Interviewer: What is the target?

Designer: It is a DinB family protein from Bacteroidota, and the sequence may cover just one domain of it.

Interviewer: And the site?

Designer: A largely helical surface, edged by loops, that mixes histidines and tyrosines with aliphatic and charged side chains. A 67-residue minibinder lies against it with its first and third helices.

Interviewer: The target sequence is MNTNEFLASRLEEVFINGTWIANTNYKAQLQKLSWEKATEKIAGLNSVAALTFHINYYLNGILEAFKTGELTIKDQYSFEVKPINNQNQWNNLVETLLTNAERFIVAVSQMNDEILNSDFFDKKYGTYHRNIEGVIEHSYYHLGQIALINKLLTK

The starting binder is SFAEEIFNELRELLETVEPLIKDEKTKKELRKALEIIKKYLDSGKYNQVYRHSRRFLFQIFEVLNKR

The two are predicted to dock like this:
Amino acid sequence: MNTNEFLASRLEEVFINGTWIANTNYKAQLQKLSWEKATEKIAGLNSVAALTFHINYYLNGILEAFKTGELTIKDQYSFEVKPINNQNQWNNLVETLLTNAERFIVAVSQMNDEILNSDFFDKKYGTYHRNIEGVIEHSYYHLGQIALINKLLTK
Amino acid sequence: SFAEEIFNELRELLETVEPLIKDEKTKKELRKALEIIKKYLDSGKYNQVYRHSRRFLFQIFEVLNKR
């Protein structure tokens, strides 16, 4: 299996069809959730909706950087979720995340080793390979957090 | 960095859930686990930060589920 195919399959695992951490993935955790629970805040924790926005912020920002050549992500904006007041708004955020995950998987599957070993927009960020691994691991961390929050919400 | 963000989130998570944990031995074990993650972060061993952070989350999950 080529490096790009391996990275793309790991992204598909975390977002769409994987079971290795807590026997779950983003699609499974988010699609079963009402907007009321998604927006509920447990003291000191971001809501599931805020975490969903947070992951999508990075996916969308990187996808836009692939188009423009400029990485404009700012961590301070990564939790600026728009208000969610109904199920349709929540469903739209989930669909946007999953669509961007599919777009990111496709983009990664098309990267050859030359691209993967090159600088991720700026030398200070390291290689594409390193940053894609970072996205995978960051996404797994927040998946675990979402699963924990959902357990706390279910009584 | 993602590793730094994860550590900060784990610290806040422990602060939030620690009052729900009655067993002092368990609290001490979780604090030590967080300190180990901090040491990996400070030494730039980011793969170890990721691995131990996932284990830390599962430890918290198991503790809360046993209550």
């Amino acid at each position: 299996m080529n490096t790009n195919e391996f990275l793309a399959s790991r992204l598909e695992e975390v977002f769409i069809n994987g079971t290795w951490i807590a026997n779950t993935n983003y699609k499974a955790q988010l699609q079963k959730l009402s907007w009321e629970k998604a927006t509920e805040k447990i003291a000191g924790l971001n809501s599931v909706a805020a975490l969903t926005f947070h992951i999508n912020y990075y996916l969308n920002g990187i996808l836009e950087a692939f188009k423009t050549g400029e990485l404009t992500i700012k961590d301070q904006y990564s939790f600026e979720v728009k208000p969610i007041n109904n199920q349709n708004q929540w469903n739209n955020l989930v669909e946007t995340l999953l669509t961007n995950a599919e777009r990111f998987i496709v983009a990664v599957s098309q990267m050859n080793d030359e691209i993967l070993n090159s600088d991720f927009f700026d030398k200070k960020y390291g290689t594409y390979h390193r940053n894609i691994e970072g996205v995978i691991e960051h996404s797994y961390y927040h998946l675990g957090q979402i699963a924990l929050i959902n357990k706390l919400l279910t009584k | 960095s993602f590793a730094e963000e994860i550590f900060n989130e784990l610290r806040e998570l422990l602060e939030t859930v620690e009052p729900l944990i009655k067993d002092e031995k368990t609290k001490k074990e979780l604090r030590k686990a967080l300190e180990i993650i901090k040491k990996y972060l400070d030494s730039g061993k980011y793969n170890q930060v990721y691995r131990h952070s996932r284990r830390f989350l599962f430890q918290i999950f198991e503790v809360l589920n046993k209550r």

What kind of evidence are we discussing?

Designer: All structures and outcomes here come from computation, and none is an experimental measurement. Each variant is compared with the baseline, meaning the best design up to that point.

Interviewer: What happens with L57I, in the binder's third helix?

Designer: It is disfavored by the calculation. In the baseline, binder Leu57 rests against the target's Tyr141 and Gly144, but with isoleucine no reliable binding pose emerges. The two side chains are equal in size and similarly hydrophobic, so shape is the likely issue. Isoleucine branches right beside the backbone and may not reach over the glycine as leucine does. Leu57 stays.

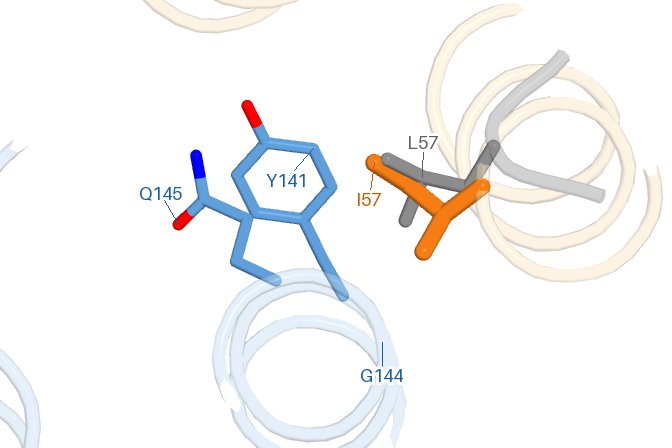
L57I beside target Tyr141, Gly144 and Gln145, with the old side chain in gray, the new one in orange and the target's residues in blue. In every panel, a dashed line is a polar contact in that particular model; some don't hold up in repeat predictions, and the text doesn't count them.

Interviewer: How does E5D+R54I fare?

Designer: The pair underperforms in silico. Binder Glu5, in the first helix, hydrogen-bonds to target His54, His138 and His142, while binder Arg54, in the third, forms a salt bridge with target Glu137. The variant cannot be placed on the target with confidence. Aspartate shortens the acid's reach and isoleucine removes the positive charge, so either could be responsible. Neither is kept.

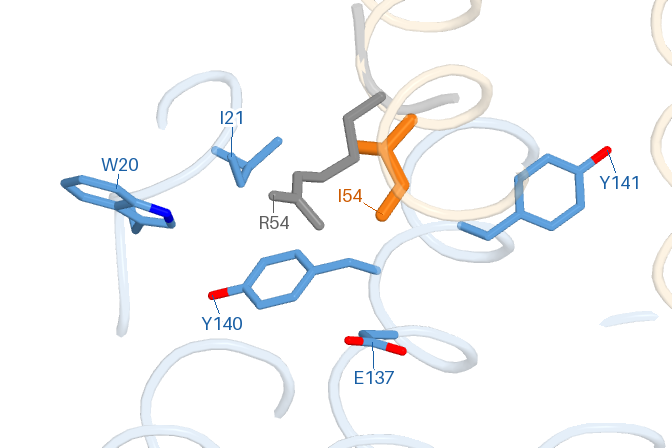
The R54I substitution, with target residues including Glu137, Tyr140 and Tyr141.

Interviewer: And E5D+R54K?

Designer: This is also predicted to be deleterious, again without a dependable pose. Both charges survive, so retaining charge is not enough for this pair of positions. Lysine lacks arginine's flat, multi-donor tip, and aspartate is shorter than glutamate. Geometry may matter at either site, but the two effects cannot be separated here. The baseline stands.

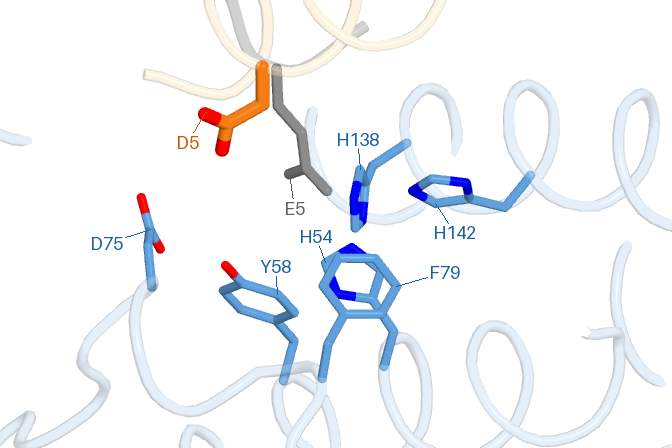
The E5D substitution, with target residues including His54, Asp75, His138 and His142.

Interviewer: What about L10S, in the first helix?

Designer: It outperforms the baseline in silico. Binder Leu10 simply leans on target Tyr141, whereas serine makes a hydrogen bond to it. Binder Ser53 also comes to rest on that tyrosine and binder Thr16 on target Gly44, although binder Glu9 loses its touch with Tyr141 in this model. A small polar side chain plausibly gives the tyrosine both room and a bonding partner. L10S is carried forward.

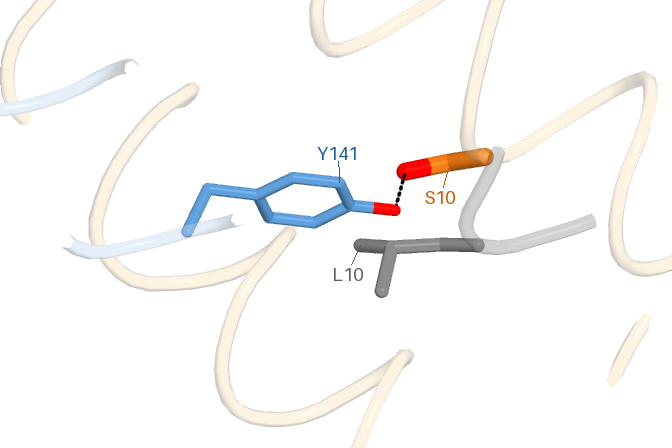
The L10S substitution next to target Tyr141.

Interviewer: What does L57T do?

Designer: The calculation strongly disfavors it. In the current baseline, binder Leu57 covers target Tyr141, Gly144 and Gln145, and threonine leaves no credible pose. Like isoleucine it branches near the backbone, and it is also smaller and more polar. I infer that this patch needs leucine's hydrophobic reach, and Leu57 remains.

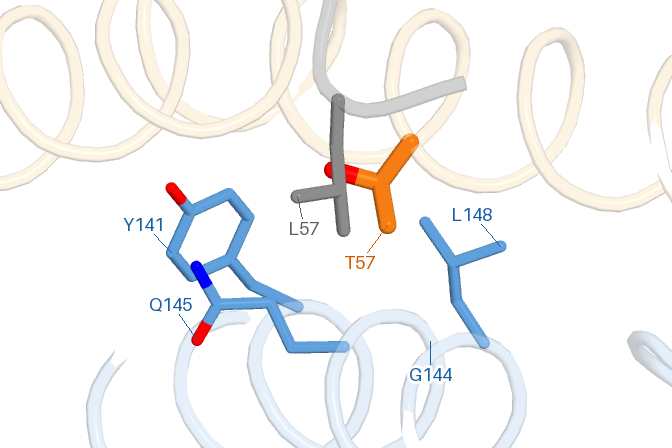
The L57T substitution, with target Tyr141, Gly144, Gln145 and Leu148.

Interviewer: How does I6V turn out?

Designer: It is predicted to be beneficial. Binder Ile6, in the first helix, sits against target His138 and Tyr141, and valine touches the same residues, so the contacts do not explain the gain. Perhaps losing a methyl group eases a tight fit between the rings. The baseline now carries L10S+I6V.

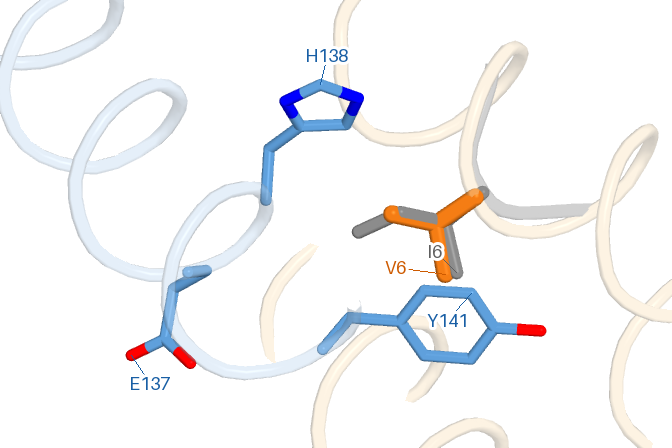
The I6V substitution, with target Glu137, His138 and Tyr141.

Interviewer: And G44S, in a loop of the binder?

Designer: That variant underperforms in silico. Binder Gly44 only grazes target Arg130, and serine has no consistent contact with the target. So small a difference says little about the cause. Glycine can adopt backbone angles that are costly for other residues, which may suit this loop. The glycine is retained.

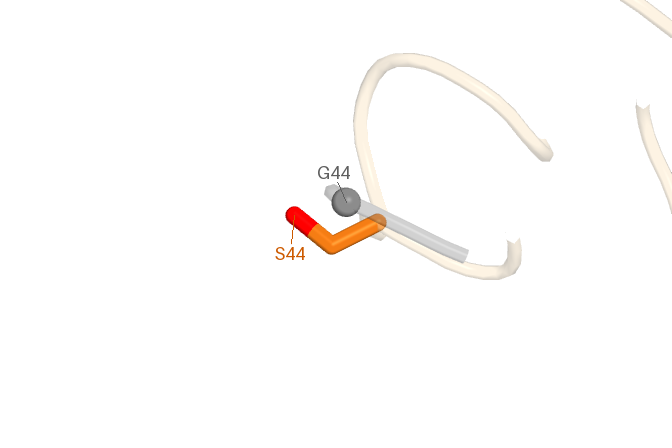
The G44S substitution, with no target residue near enough to be drawn.

Interviewer: What comes of R54S?

Designer: A large setback: it is predicted to be strongly deleterious. Binder Arg54 pairs with target Glu137 and lies against Tyr141, while serine merely brushes target Tyr140 and Tyr141. The binder also shifts. Its Val6 and Glu9 gain hydrogen bonds to target Tyr141 and Gln145, respectively, and its Leu13 meets target Leu148. However, Val6 leaves target His138, and Glu9 leaves target Phe79 and His142. The long, charged arginine appears to hold the binder in register, and it stays.

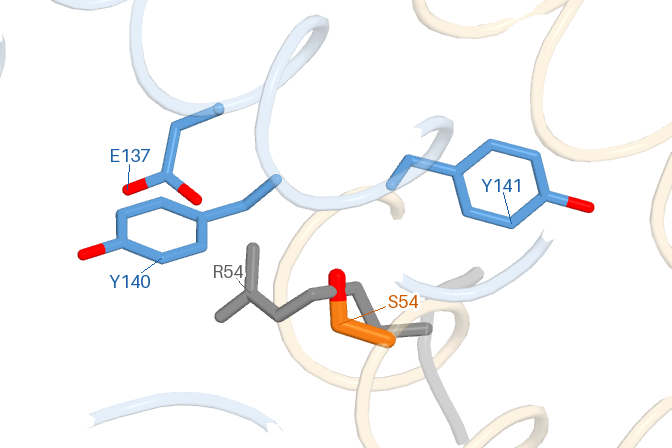
The R54S substitution, with target Glu137, Tyr140 and Tyr141.

Interviewer: What is the result for S10V?

Designer: It falls far short of the baseline in silico. Binder Ser10 hydrogen-bonds to target Tyr141, including through the backbone, and valine replaces that bonding with plain packing. Binder Glu5 gains a hydrogen bond to target His138, but elsewhere in the first helix Val6 parts from target His138, Glu9 from His142 and Thr16 from Leu45. Leucine and valine both do worse than serine here, which suggests that smallness, hydrogen bonding or both are what count. Ser10 is kept.

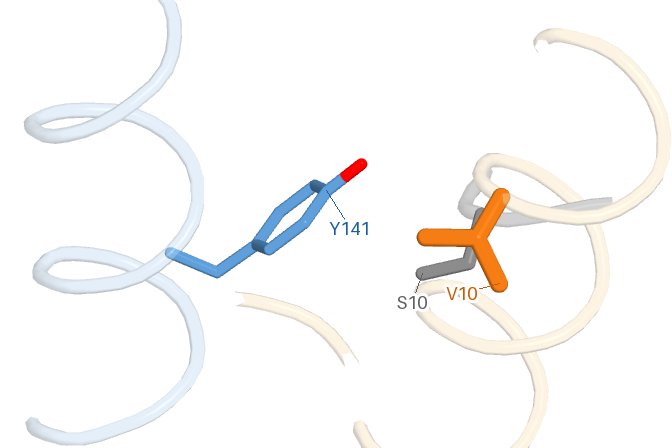
The S10V substitution next to target Tyr141.

Interviewer: How about L20W+S53W?

Designer: The calculation disfavors it heavily and yields no trustworthy pose. Binder Leu20, in the first helix, only skims target Ala43, while binder Ser53, in the third, sits against Tyr141. Tryptophan in place of that small serine could crowd the tyrosine, though the other tryptophan might equally disturb the binder's own packing. Both substitutions are dropped.

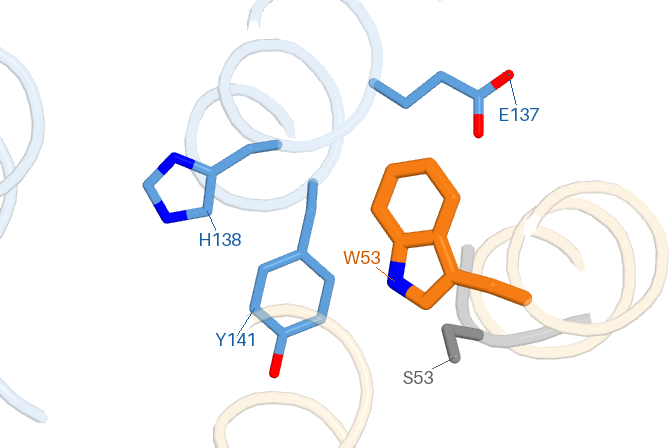
The S53W substitution, with target Glu137, His138 and Tyr141.

Interviewer: And V6L+L57Y?

Designer: This underperforms by a wide margin in silico. Binder Val6 touches target His138 and Tyr141, and binder Leu57 touches Tyr141, Gly144 and Gln145. With both enlarged, the model finds no convincing placement. Added bulk around Tyr141 is a reasonable suspect, but neither substitution can be blamed individually. The baseline is unchanged.

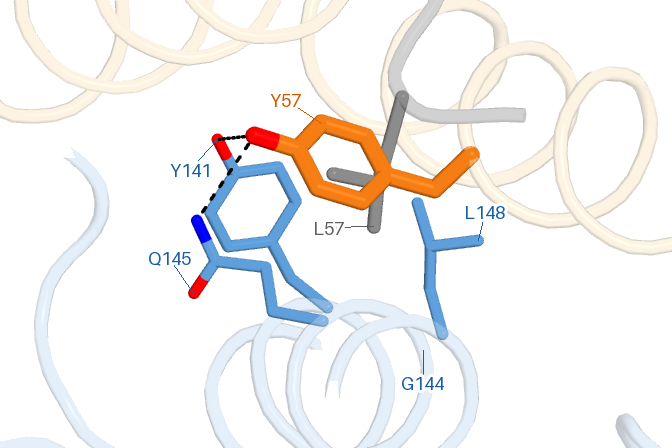
The L57Y substitution, with target Tyr141, Gly144, Gln145 and Leu148.

Interviewer: What does F2G do, at the start of the first helix?

Designer: It is predicted to be highly deleterious. Binder Phe2 nestles among target Tyr58, Gly134, Val135 and His138. Glycine removes the whole ring, and no reliable pose remains. The ring probably anchors this end of the binder by filling a hydrophobic hollow, and glycine may also fray the helix. Phe2 stays.

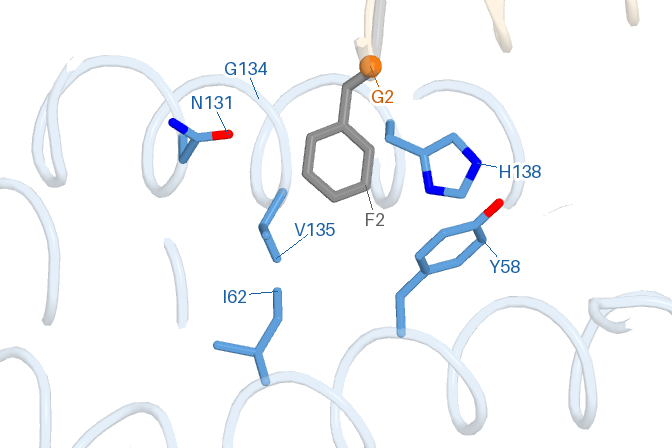
The F2G variant laid onto the earlier design's pose, with target residues including Tyr58, Gly134, Val135 and His138.

Interviewer: What happens with E5D alone?

Designer: It is disfavored by the calculation. In this baseline, binder Glu5 hydrogen-bonds to target His54 and lies against His54 and His138, near the like-charged target Asp75. Aspartate hydrogen-bonds to both histidines and remains near Asp75, but no longer packs against His54. That lost packing may matter, though the contacts give no clear explanation. A pose does survive, hinting that the changes at binder position 54 contributed to its loss in the earlier pairs, although the baseline was different then. Glu5 is retained.

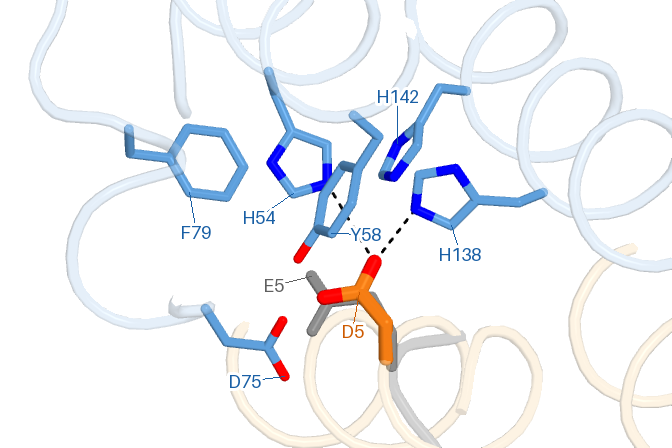
The E5D substitution, with target residues including His54, Asp75, His138 and His142.

Interviewer: How does E9I+R54W compare?

Designer: It is strongly disfavored by the calculation. At binder position 9, isoleucine keeps glutamate's contacts with target Phe79, Tyr141 and His142. Tryptophan at 54 spreads across target Ile21, Tyr140, Tyr141 and Gly144, but the salt bridge to Glu137 is gone, and binder Phe61 loses contact with target Gln145. Broader packing may be a poor trade for that charge pair, which would fit R54S, although E9I could share the blame. Neither is adopted.

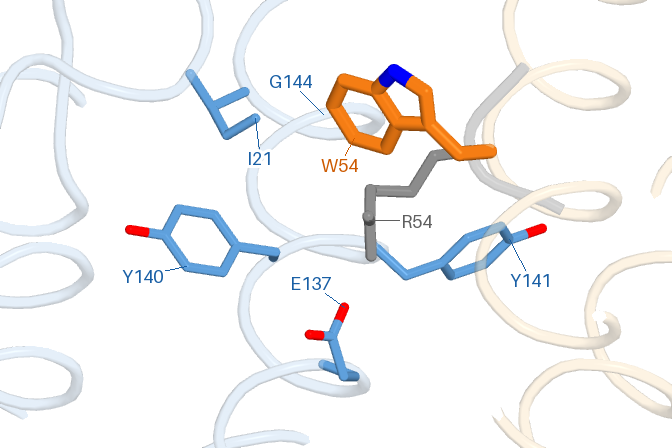
The R54W substitution, with target Ile21, Glu137, Tyr140, Tyr141 and Gly144.

Interviewer: And E9S+K39R?

Designer: The calculation favors this variant. Binder Glu9 lies against target Phe79, Tyr141 and His142, while serine touches only Tyr141. Binder position 39, in the second helix, makes no lasting target contact as either lysine or arginine. Serine might relieve crowding or spare a charge from partial burial, and arginine might support the binder's fold, but neither is tested alone. Both join the baseline.

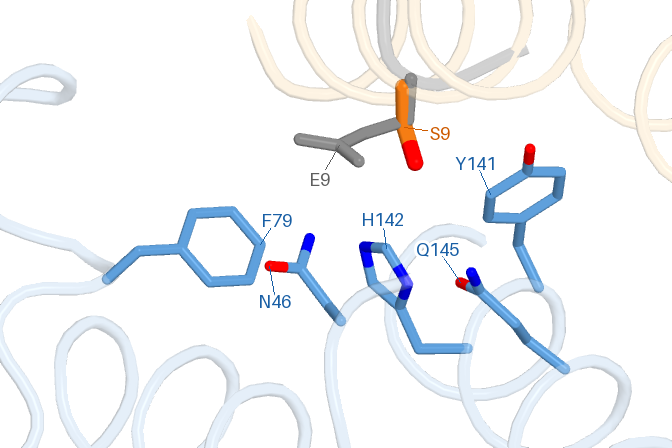
The E9S substitution, with target residues including Phe79, Tyr141 and His142.

Interviewer: What about T16V+N65D?

Designer: It underperforms badly in silico. Binder Thr16 rests on the target loop at Gly44 and Leu45, and valine contacts Ala43 and Leu45 instead. Binder Asn65, in the third helix, hardly reaches target Leu152, whereas aspartate forms a salt bridge with target Lys151. Binder Leu13 and Ile60 gain contact with target Leu148, and binder Phe58 with target Ile21. Meanwhile, binder Phe2 loses target Ile62, Val6 loses His138 and Leu57 loses Leu148. The gains seem to come at the expense of central packing, though which substitution drives this is unresolved. Both are discarded.

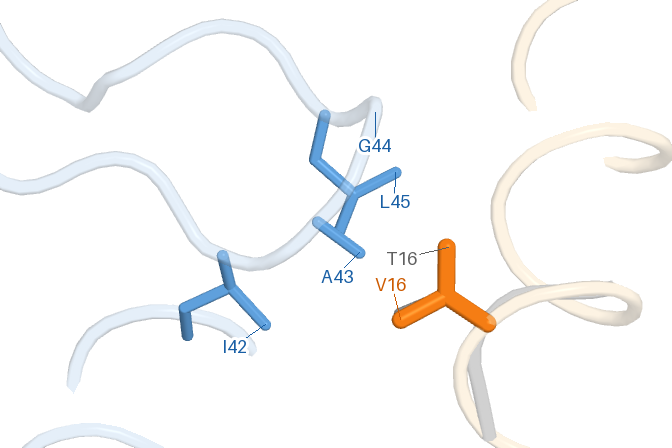
The T16V substitution, with the old binder laid onto the new pose beside target Ile42, Ala43, Gly44 and Leu45.

Interviewer: Which design comes out best overall?

Designer: The one carrying I6V+E9S+L10S+K39R. It far outperforms the starting binder in silico, and its interface is predicted with confidence.

Its sequence is SFAEEVFNSSRELLETVEPLIKDEKTKKELRKALEIIKRYLDSGKYNQVYRHSRRFLFQIFEVLNKR

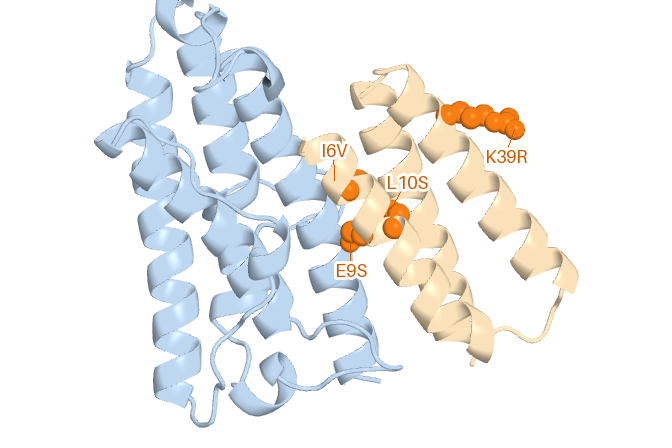
The whole final complex, with the target in pale blue, the binder in pale orange and the side chains that differ from the start as orange spheres.

Interviewer: So what does this target want from a binder?

Designer: The predictions favor a close fit around target Tyr141, with small side chains facing it from the first helix: valine at binder position 6, a hydrogen-bonding serine at 10 and, less certainly, serine at 9. From the third helix, they favor Arg54 to pair with target Glu137 and Leu57 to lie over target Gly144. At one end, binder Phe2 fills the hollow by target Tyr58 and Val135, and glutamate is preferred to aspartate at position 5, beside the histidines. At the other, binder Phe61 covers target Leu45, Leu148, Ile149 and Leu152, though no variant tests it.

The calculations argue against removing the Phe2 ring, giving up Arg54, putting isoleucine or threonine at 57, or replacing the binder's loop glycine at 44 with serine. Bulky additions around target Tyr141 also look unpromising, though they appear only in paired substitutions. New contacts seem to offer little predicted benefit when they displace this central arrangement.